# Designing a minibinder for ribosome-binding factor A

The target was ribosome-binding factor A from Bacteroidota.

Target sequence: MQETRQNRIARLLQKELSTIFQRQTRMMHGVLVSVTRVRISPDLSICTAHLSIFPSDKSEEMLKNITANEKTIRYELGTRVRNQLRIIPELRFFIDDSLDYLERIDELLKPHPQPLSEGEGSTSAGGSESGE

Starting binder sequence: SYNEEIEKRVKKAKKIVKRYKKQKFPPTEKGRRLKEKFEEAEKLIKEYEEKKKEGKEEEAKEIFFKLFIIMAEILQILQ

The predicted pose of the binder on its target:
Amino acid sequence: MQETRQNRIARLLQKELSTIFQRQTRMMHGVLVSVTRVRISPDLSICTAHLSIFPSDKSEEMLKNITANEKTIRYELGTRVRNQLRIIPELRFFIDDSLDYLERIDELLKPHPQPLSEGEGSTSAGGSESGE
Amino acid sequence: SYNEEIEKRVKKAKKIVKRYKKQKFPPTEKGRRLKEKFEEAEKLIKEYEEKKKEGKEEEAKEIFFKLFIIMAEILQILQ
Repeated sequence: MQETRQNRIARLLQKELSTIFQRQTRMMHGVLVSVTRVRISPDLSICTAHLSIFPSDKSEEMLKNITANEKTIRYELGTRVRNQLRIIPELRFFIDDSLDYLERIDELLKPHPQPLSEGEGSTSAGGSESGE
Repeated sequence: SYNEEIEKRVKKAKKIVKRYKKQKFPPTEKGRRLKEKFEEAEKLIKEYEEKKKEGKEEEAKEIFFKLFIIMAEILQILQ
């Protein structure tokens, strides 16, 4: 299955936003911001970025500062992706408070029977009768 | 404390890197990108631990910042 244009753009934006926040984080005395999820609207006008902020007790203050600085962040994003996007989306920011992103990585990597070997492991069982 | 939170996250990242070594990723672009990022994360963890032993706290913190970003990139690939 090929990746959609929206997904490719979301991946690009996540990469570039992550870089921008890392550079700004050095200026913010050890508050770290990670972009954990980016979604872009179908018309490419709005980019929603979910942020994991370390340390956790700084997250609301940092979100307020990031949101207040949206136009500056959007401008910097534009200079980084101008050769790839004609229109730079408006940026909307939210806290990713469901899980620490490291915990999410850990869950996705846990050895279990389903995600990584699903197409192989059940052929002997009879779970392959979907052709009926 | 701030430093304790850093140590906790480095320790967690180290566990995740060890788990990666126990798994086989497909020979795809995604699998190649994951392998590359996990190898970089492992290098950063070793460098972090080395600088901590040398008492170079600010350099260790800079390495942690790089590690934090690499782990976020790994998450992006896995999603």

All structures and binding effects described here were computed, and none were measured.

## Round 1

The first swap, K66Q, replaced a lysine in the binder's third helix that had no lasting contact with the target. The prediction was a probable wash. Q66 made no lasting contact either, which likely explained the indifference. The starting design remained the baseline, to be replaced only by a predicted improvement.

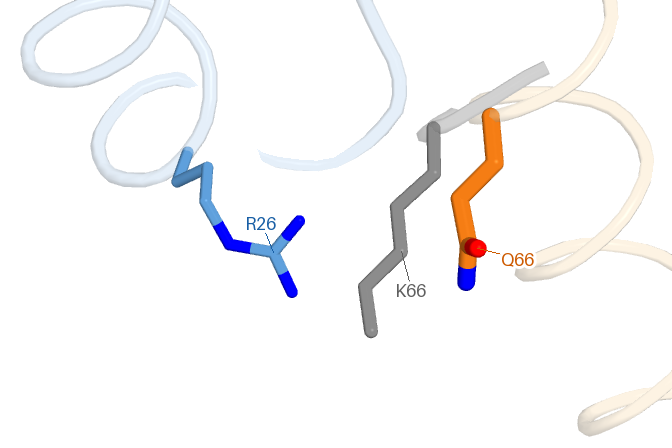
K66Q near target R26, with the old side chain in gray, the new one in orange and the target in blue. Throughout, dashed lines are the polar contacts of just the one model drawn; the text counts only contacts that most of the models share.

## Round 2

In E5L/I6D/R19H/A72L, binder E5 and I6 had rested on target F54, binder R19 had paired with target D106 and touched L109, and binder A72 had met target Y101. The complex was predicted to form less readily. No reliable binding arrangement emerged, so the blame could not be assigned.

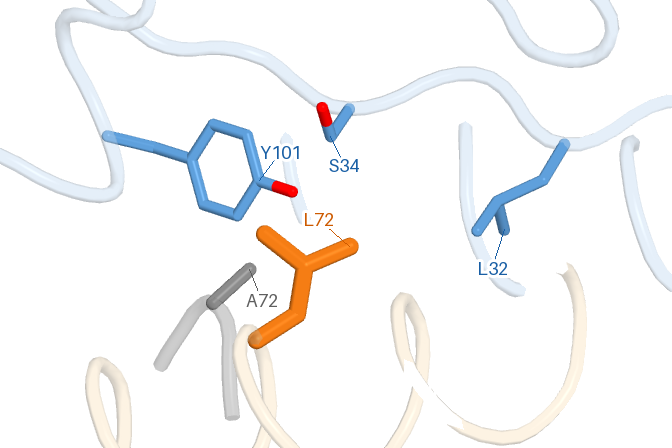
A72L with target L32, S34 and Y101.

## Round 3

R9Y/F68W replaced an arginine that touched target F54 and L102 and formed a salt bridge with D100, and a phenylalanine that lay against target L32, S34, F54 and Y101. The pair boosted predicted affinity and became the baseline.

Binder Y9 contacted target S98, Y101 and L102, hydrogen bonding to Y101. Binder W68 reached target S52, I53 and S98 and hydrogen bonded to S34. Rings with polar groups plausibly suited this partly polar surface.

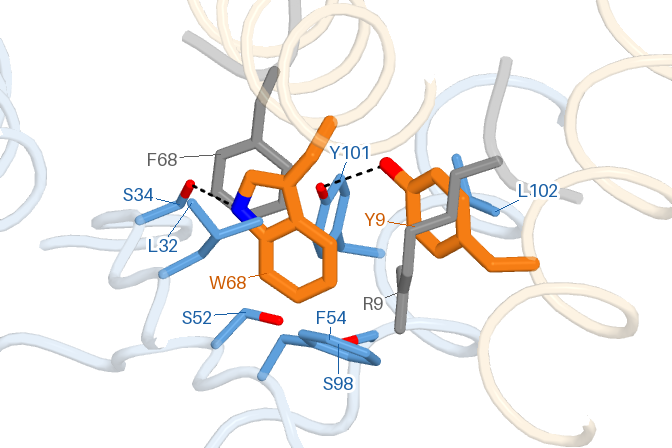
R9Y/F68W with target L32, S34, S52, F54, S98, Y101 and L102.

## Round 4

F64I exchanged a ring that lay against target F54 for a branched aliphatic side chain. What followed was much looser predicted binding, with no dependable model of the complex. Isoleucine was still hydrophobic, so phenylalanine's shape probably mattered.

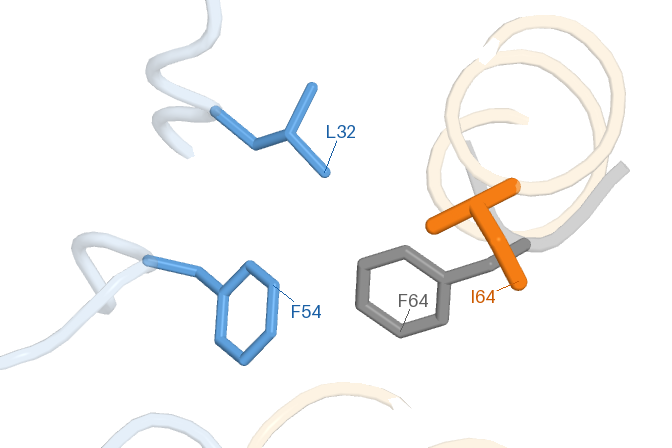
F64I with target L32 and F54.

## Round 5

Q76M altered a glutamine that only grazed target Q14 and S18. This binder was predicted to hold the target more tightly, and the swap was kept. M76 merely brushed target Q14 and K15, so the contacts did not explain the gain.

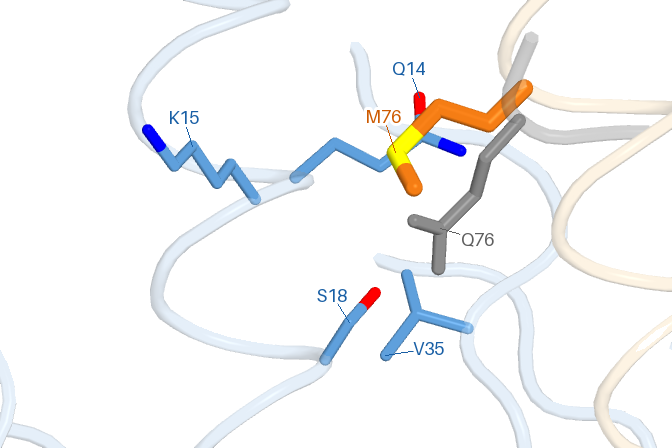
Q76M with target Q14, K15, S18 and V35.

## Round 6

K12I/Y20A/F64L/L75Q came next. The lysine had touched target L102 and paired with E103, the tyrosine had met target L109, the phenylalanine target F54, and the leucine target T36, Y101 and I105. The swaps rendered the binder far less potent in predicted binding. It could not be placed reliably on the target, perhaps because several supports changed at once.

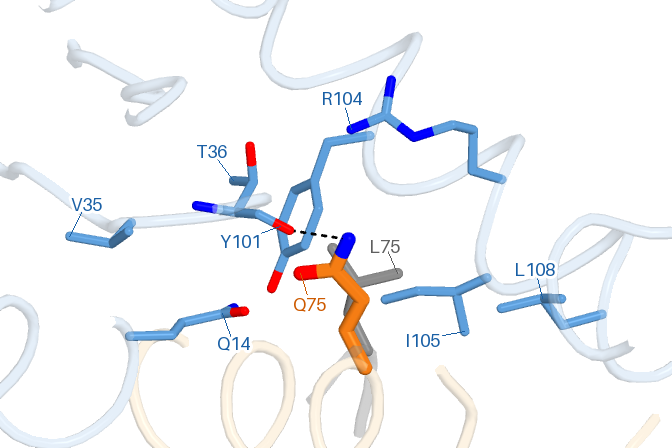
L75Q with target residues including T36, Y101 and I105.

## Round 7

I69Y/A72T changed two lightly engaged residues: the isoleucine had skimmed target Q22, and the alanine target S34 and Y101. The prediction was a probable improvement, and both swaps entered the baseline.

Binder Y69 spread over target Q22, L32 and S34, while binder T72 hydrogen bonded to target S34 and Y101. Either the broader packing or the added bonds could have supplied the gain.

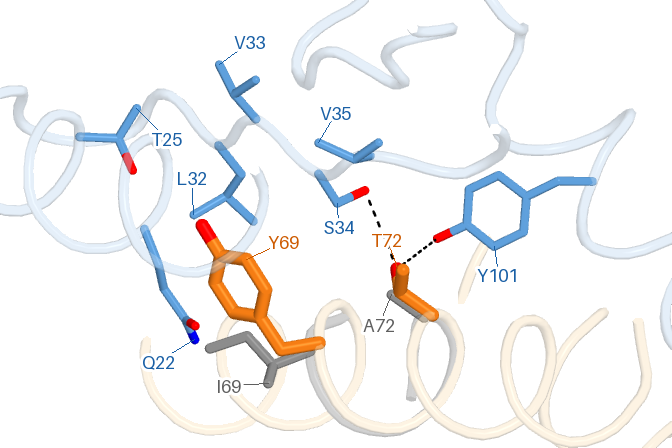
I69Y/A72T with target residues including Q22, L32, S34 and Y101.

## Round 8

F65L/L78G shrank a phenylalanine on target L32 and a leucine on target I105, L108 and L109. The complex was expected to form far less readily. Binder L65 still met target L32, but binder G78 hardly reached target L108. Lost hydrophobic cover and glycine's poor helix propensity were plausible causes, though F65L may have contributed.

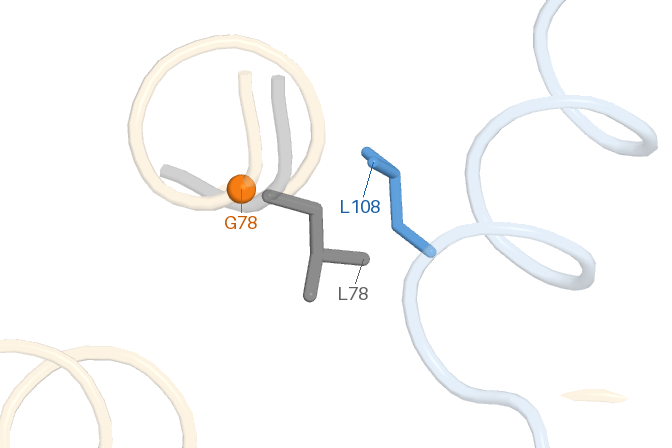
L78G near target L108, with the old binder superimposed on the new pose.

## Round 9

F65Y/L78V revisited the same two residues, which lay on target L32 and the I105, L108 and L109 patch, respectively. These swaps spared predicted affinity, and the baseline stood. Tyrosine kept target L32, and valine kept target L108 and L109. A ring and a smaller hydrophobe apparently sufficed.

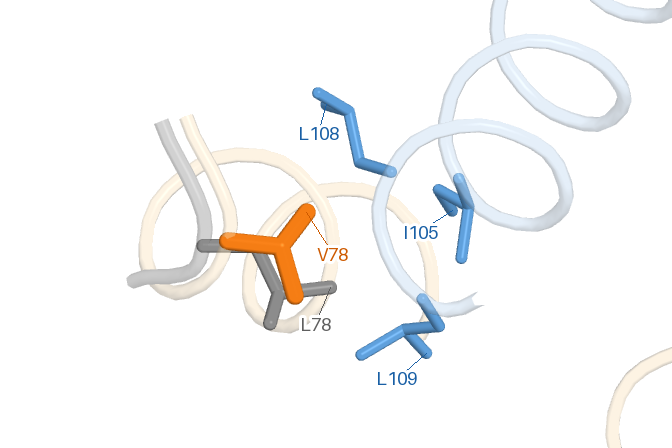
L78V with target I105, L108 and L109.

## Round 10

F64W/T72L replaced a ring touching target L32 and F54 and the threonine bonded to target S34 and Y101. Introducing them gave looser modelled binding. W64 kept both neighbours, whereas L72 touched target S34 without either hydrogen bond. The missing hydroxyl or the bulkier ring could have been responsible.

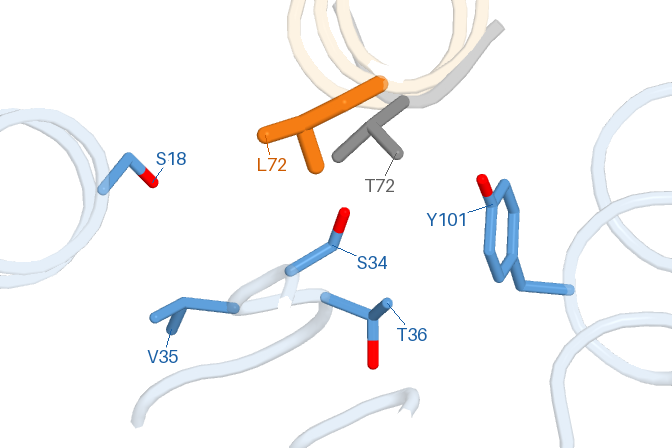
T72L with target S18, S34, V35, T36 and Y101.

## Round 11

L75F/L78V changed two leucines, the first on target T36, Y101 and I105 and the second on target I105, L108 and L109. This binder was predicted to hold the target more loosely.

Both positions kept their partners and F75 added target R104, but binder Y9 and W68 lost target S98. Since L78V had been tolerated in round 9, the larger ring at 75 was the likelier cause.

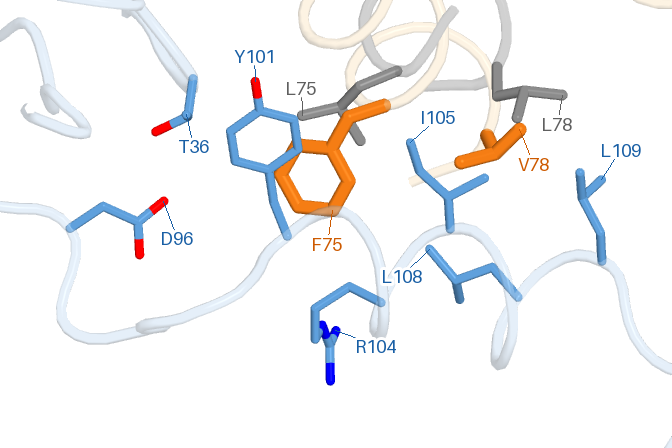
L75F/L78V with target residues including T36, Y101, R104, I105, L108 and L109.

## Round 12

W68F restored the starting residue in place of a tryptophan that contacted target L32, S34, S52, I53, F54 and S98. It rendered the binder less potent in predicted binding.

The binder shifted, and F68 regained target Y101 but lacked S52, I53, S98 and the hydrogen bond to S34. Binder E5 also lost target S56. This lone swap showed that tryptophan contributed in its own right, probably through its reach and ring NH.

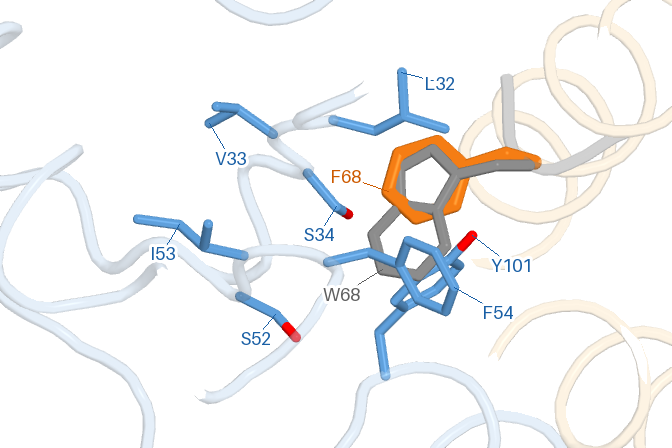
W68F with target residues including L32, S34, S52, I53 and F54.

## Round 13

K15R/I16F altered a lysine with no persistent target contact and an isoleucine against target L102 and D106. The prediction was a probable impairment, and a large one. R15 remained unengaged and F16 kept the same partners, but binder E5 lost target P55 and its bonds to S56. The added bulk may have displaced the binder's first helix.

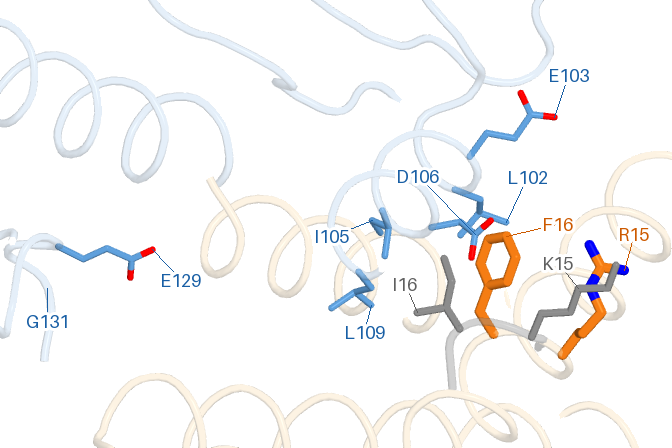
K15R/I16F with target residues including L102, I105 and D106.

## Round 14

I6N/F38Y replaced an isoleucine on target F54 and a phenylalanine on target L109. The complex was predicted to form far less readily. Both contacts survived, leaving the drop unexplained, although burying polar groups beside hydrophobic partners may have been costly.

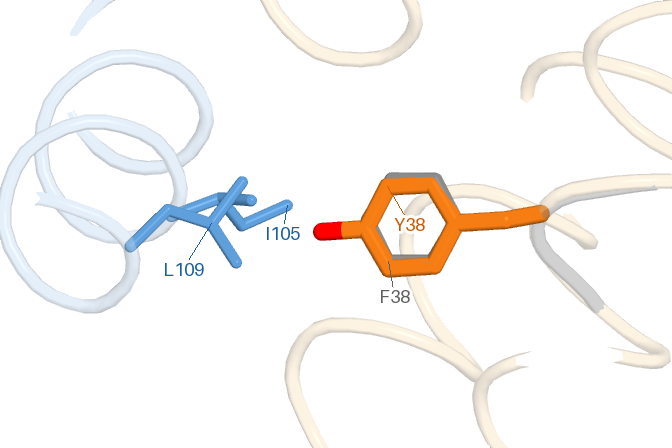
F38Y near target I105 and L109, with the old binder superimposed on the new pose.

## Round 15

I74K put a lysine where isoleucine had met target I105. The swap compromised predicted affinity. K74 found no lasting partner, and binder W68 lost target S98 and its bond to S34. A charged side chain was probably a poor match for this nonpolar spot.

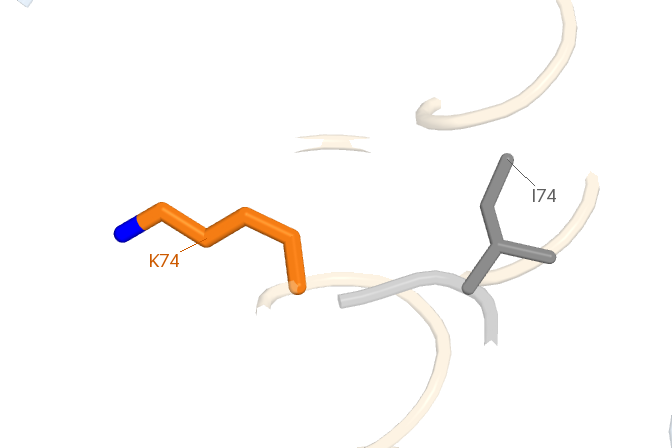
I74K, with the old binder superimposed on the new pose and no target residue near enough to draw.

## Round 16

F64V/I74V trimmed the phenylalanine on target L32 and F54 and the isoleucine on target I105. The computed result was looser binding. V74 retained its partner, whereas V64 lost steady contact with the target. Together with round 4, this pointed to the missing ring as the likelier cause.

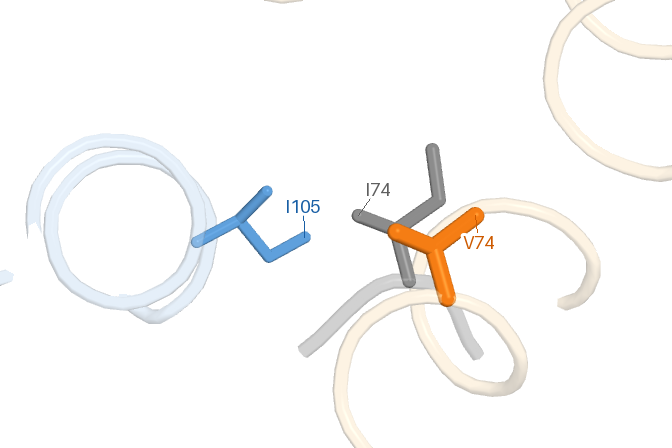
I74V with target I105.

## Round 17

In Y2R/Q23T/K30R/E62R, the tyrosine had touched target G30, F54 and P55, and the glutamine had hydrogen bonded to the backbone of target L109. The other two had no steady target partner. This binder was predicted to bind more tightly, and all four swaps were kept.

Binder R2 touched target P55 and formed a salt bridge with D57, despite the like charge of target K58 nearby. T23 only brushed target L109, and binder R30 and R62 stayed unengaged. The salt bridge was a plausible source of the gain but was not tested alone.

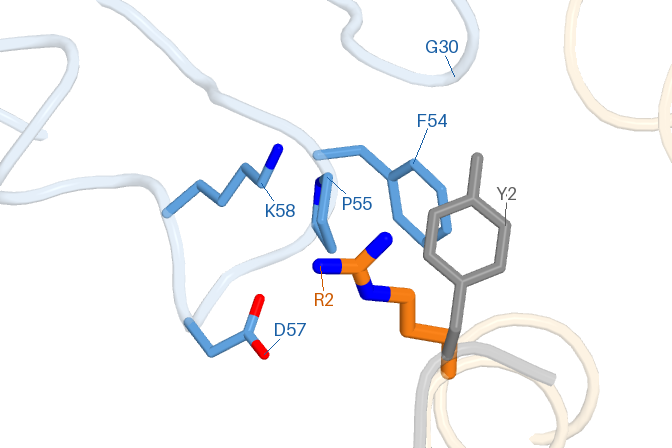
Y2R with target G30, F54, P55, D57 and K58.

## Round 18

F64H/L78E replaced the phenylalanine on target F54 and the leucine on target L108 and L109. The swaps left the modelled binder less potent at binding. H64 still met target F54, but E78 kept only target L108. Either residue may have been too polar for its surroundings.

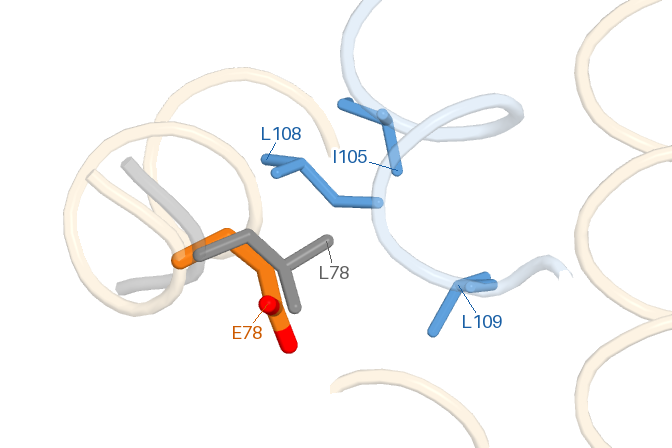
L78E with target I105, L108 and L109.

## Round 19

W68Y/T72A changed the tryptophan spanning the target's strands and the threonine bonded to target S34 and Y101. The prediction was a probable impairment.

Y68 made new hydrogen bonds to target S52 and the I53 backbone but lost S98, while A72 only skimmed its partners. Neither bonded to target S34, and the new bonds apparently did not make up the losses.

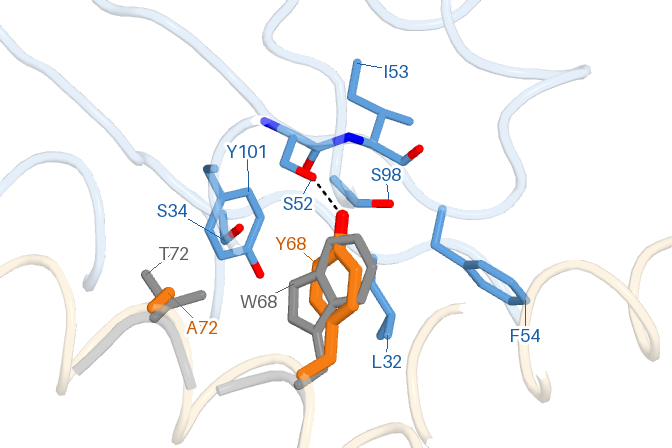
W68Y/T72A with target L32, S34, S52, I53, F54, S98 and Y101.

## The final design

The best design was the baseline from round 17, which carried Y2R/R9Y/Q23T/K30R/E62R/F68W/I69Y/A72T/Q76M. It was predicted to bind far better than the starting binder, and its interface was modelled with confidence.

Final binder sequence: SRNEEIEKYVKKAKKIVKRYKKTKFPPTERGRRLKEKFEEAEKLIKEYEEKKKEGKEEEAKRIFFKLWYIMTEILMILQ

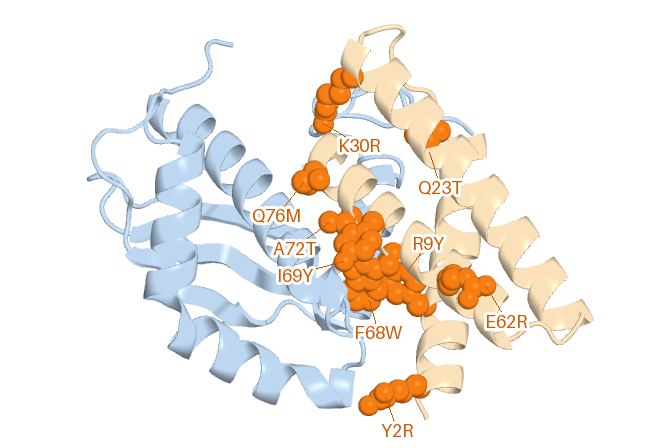
The final complex, with the target in pale blue, the binder in pale orange and the side chains changed from the start as orange spheres.

## What this target wants from a binder

On the target's strands, the predictions favored aromatic residues from the binder's third helix. The firmest evidence, from single swaps, supported phenylalanine at 64 against target F54 and tryptophan at 68, reaching from target L32 to S98 and bonding to S34. Binder Y69 and T72 were favored as a pair, with threonine linking target S34 and Y101. Binder Y9 also bonded to target Y101, though its contribution was never isolated.

Along the target helix bearing L102, I105, L108 and L109, the predictions favored medium-sized aliphatic side chains: binder I16, I74, L75 and L78, with valine apparently tolerated at 78. Binder I6 and F38 seemed best left nonpolar. At the rim, arginine at binder position 2 offered a plausible partner for target D57, and methionine at 76 helped for no evident reason.

The predictions argued against replacing binder F64 or W68, or placing lysine at 74. With less certainty, because the swaps came in groups, they also disfavored phenylalanine at 16 or 75, glycine or glutamate at 78, and loss of the hydroxyl at 72.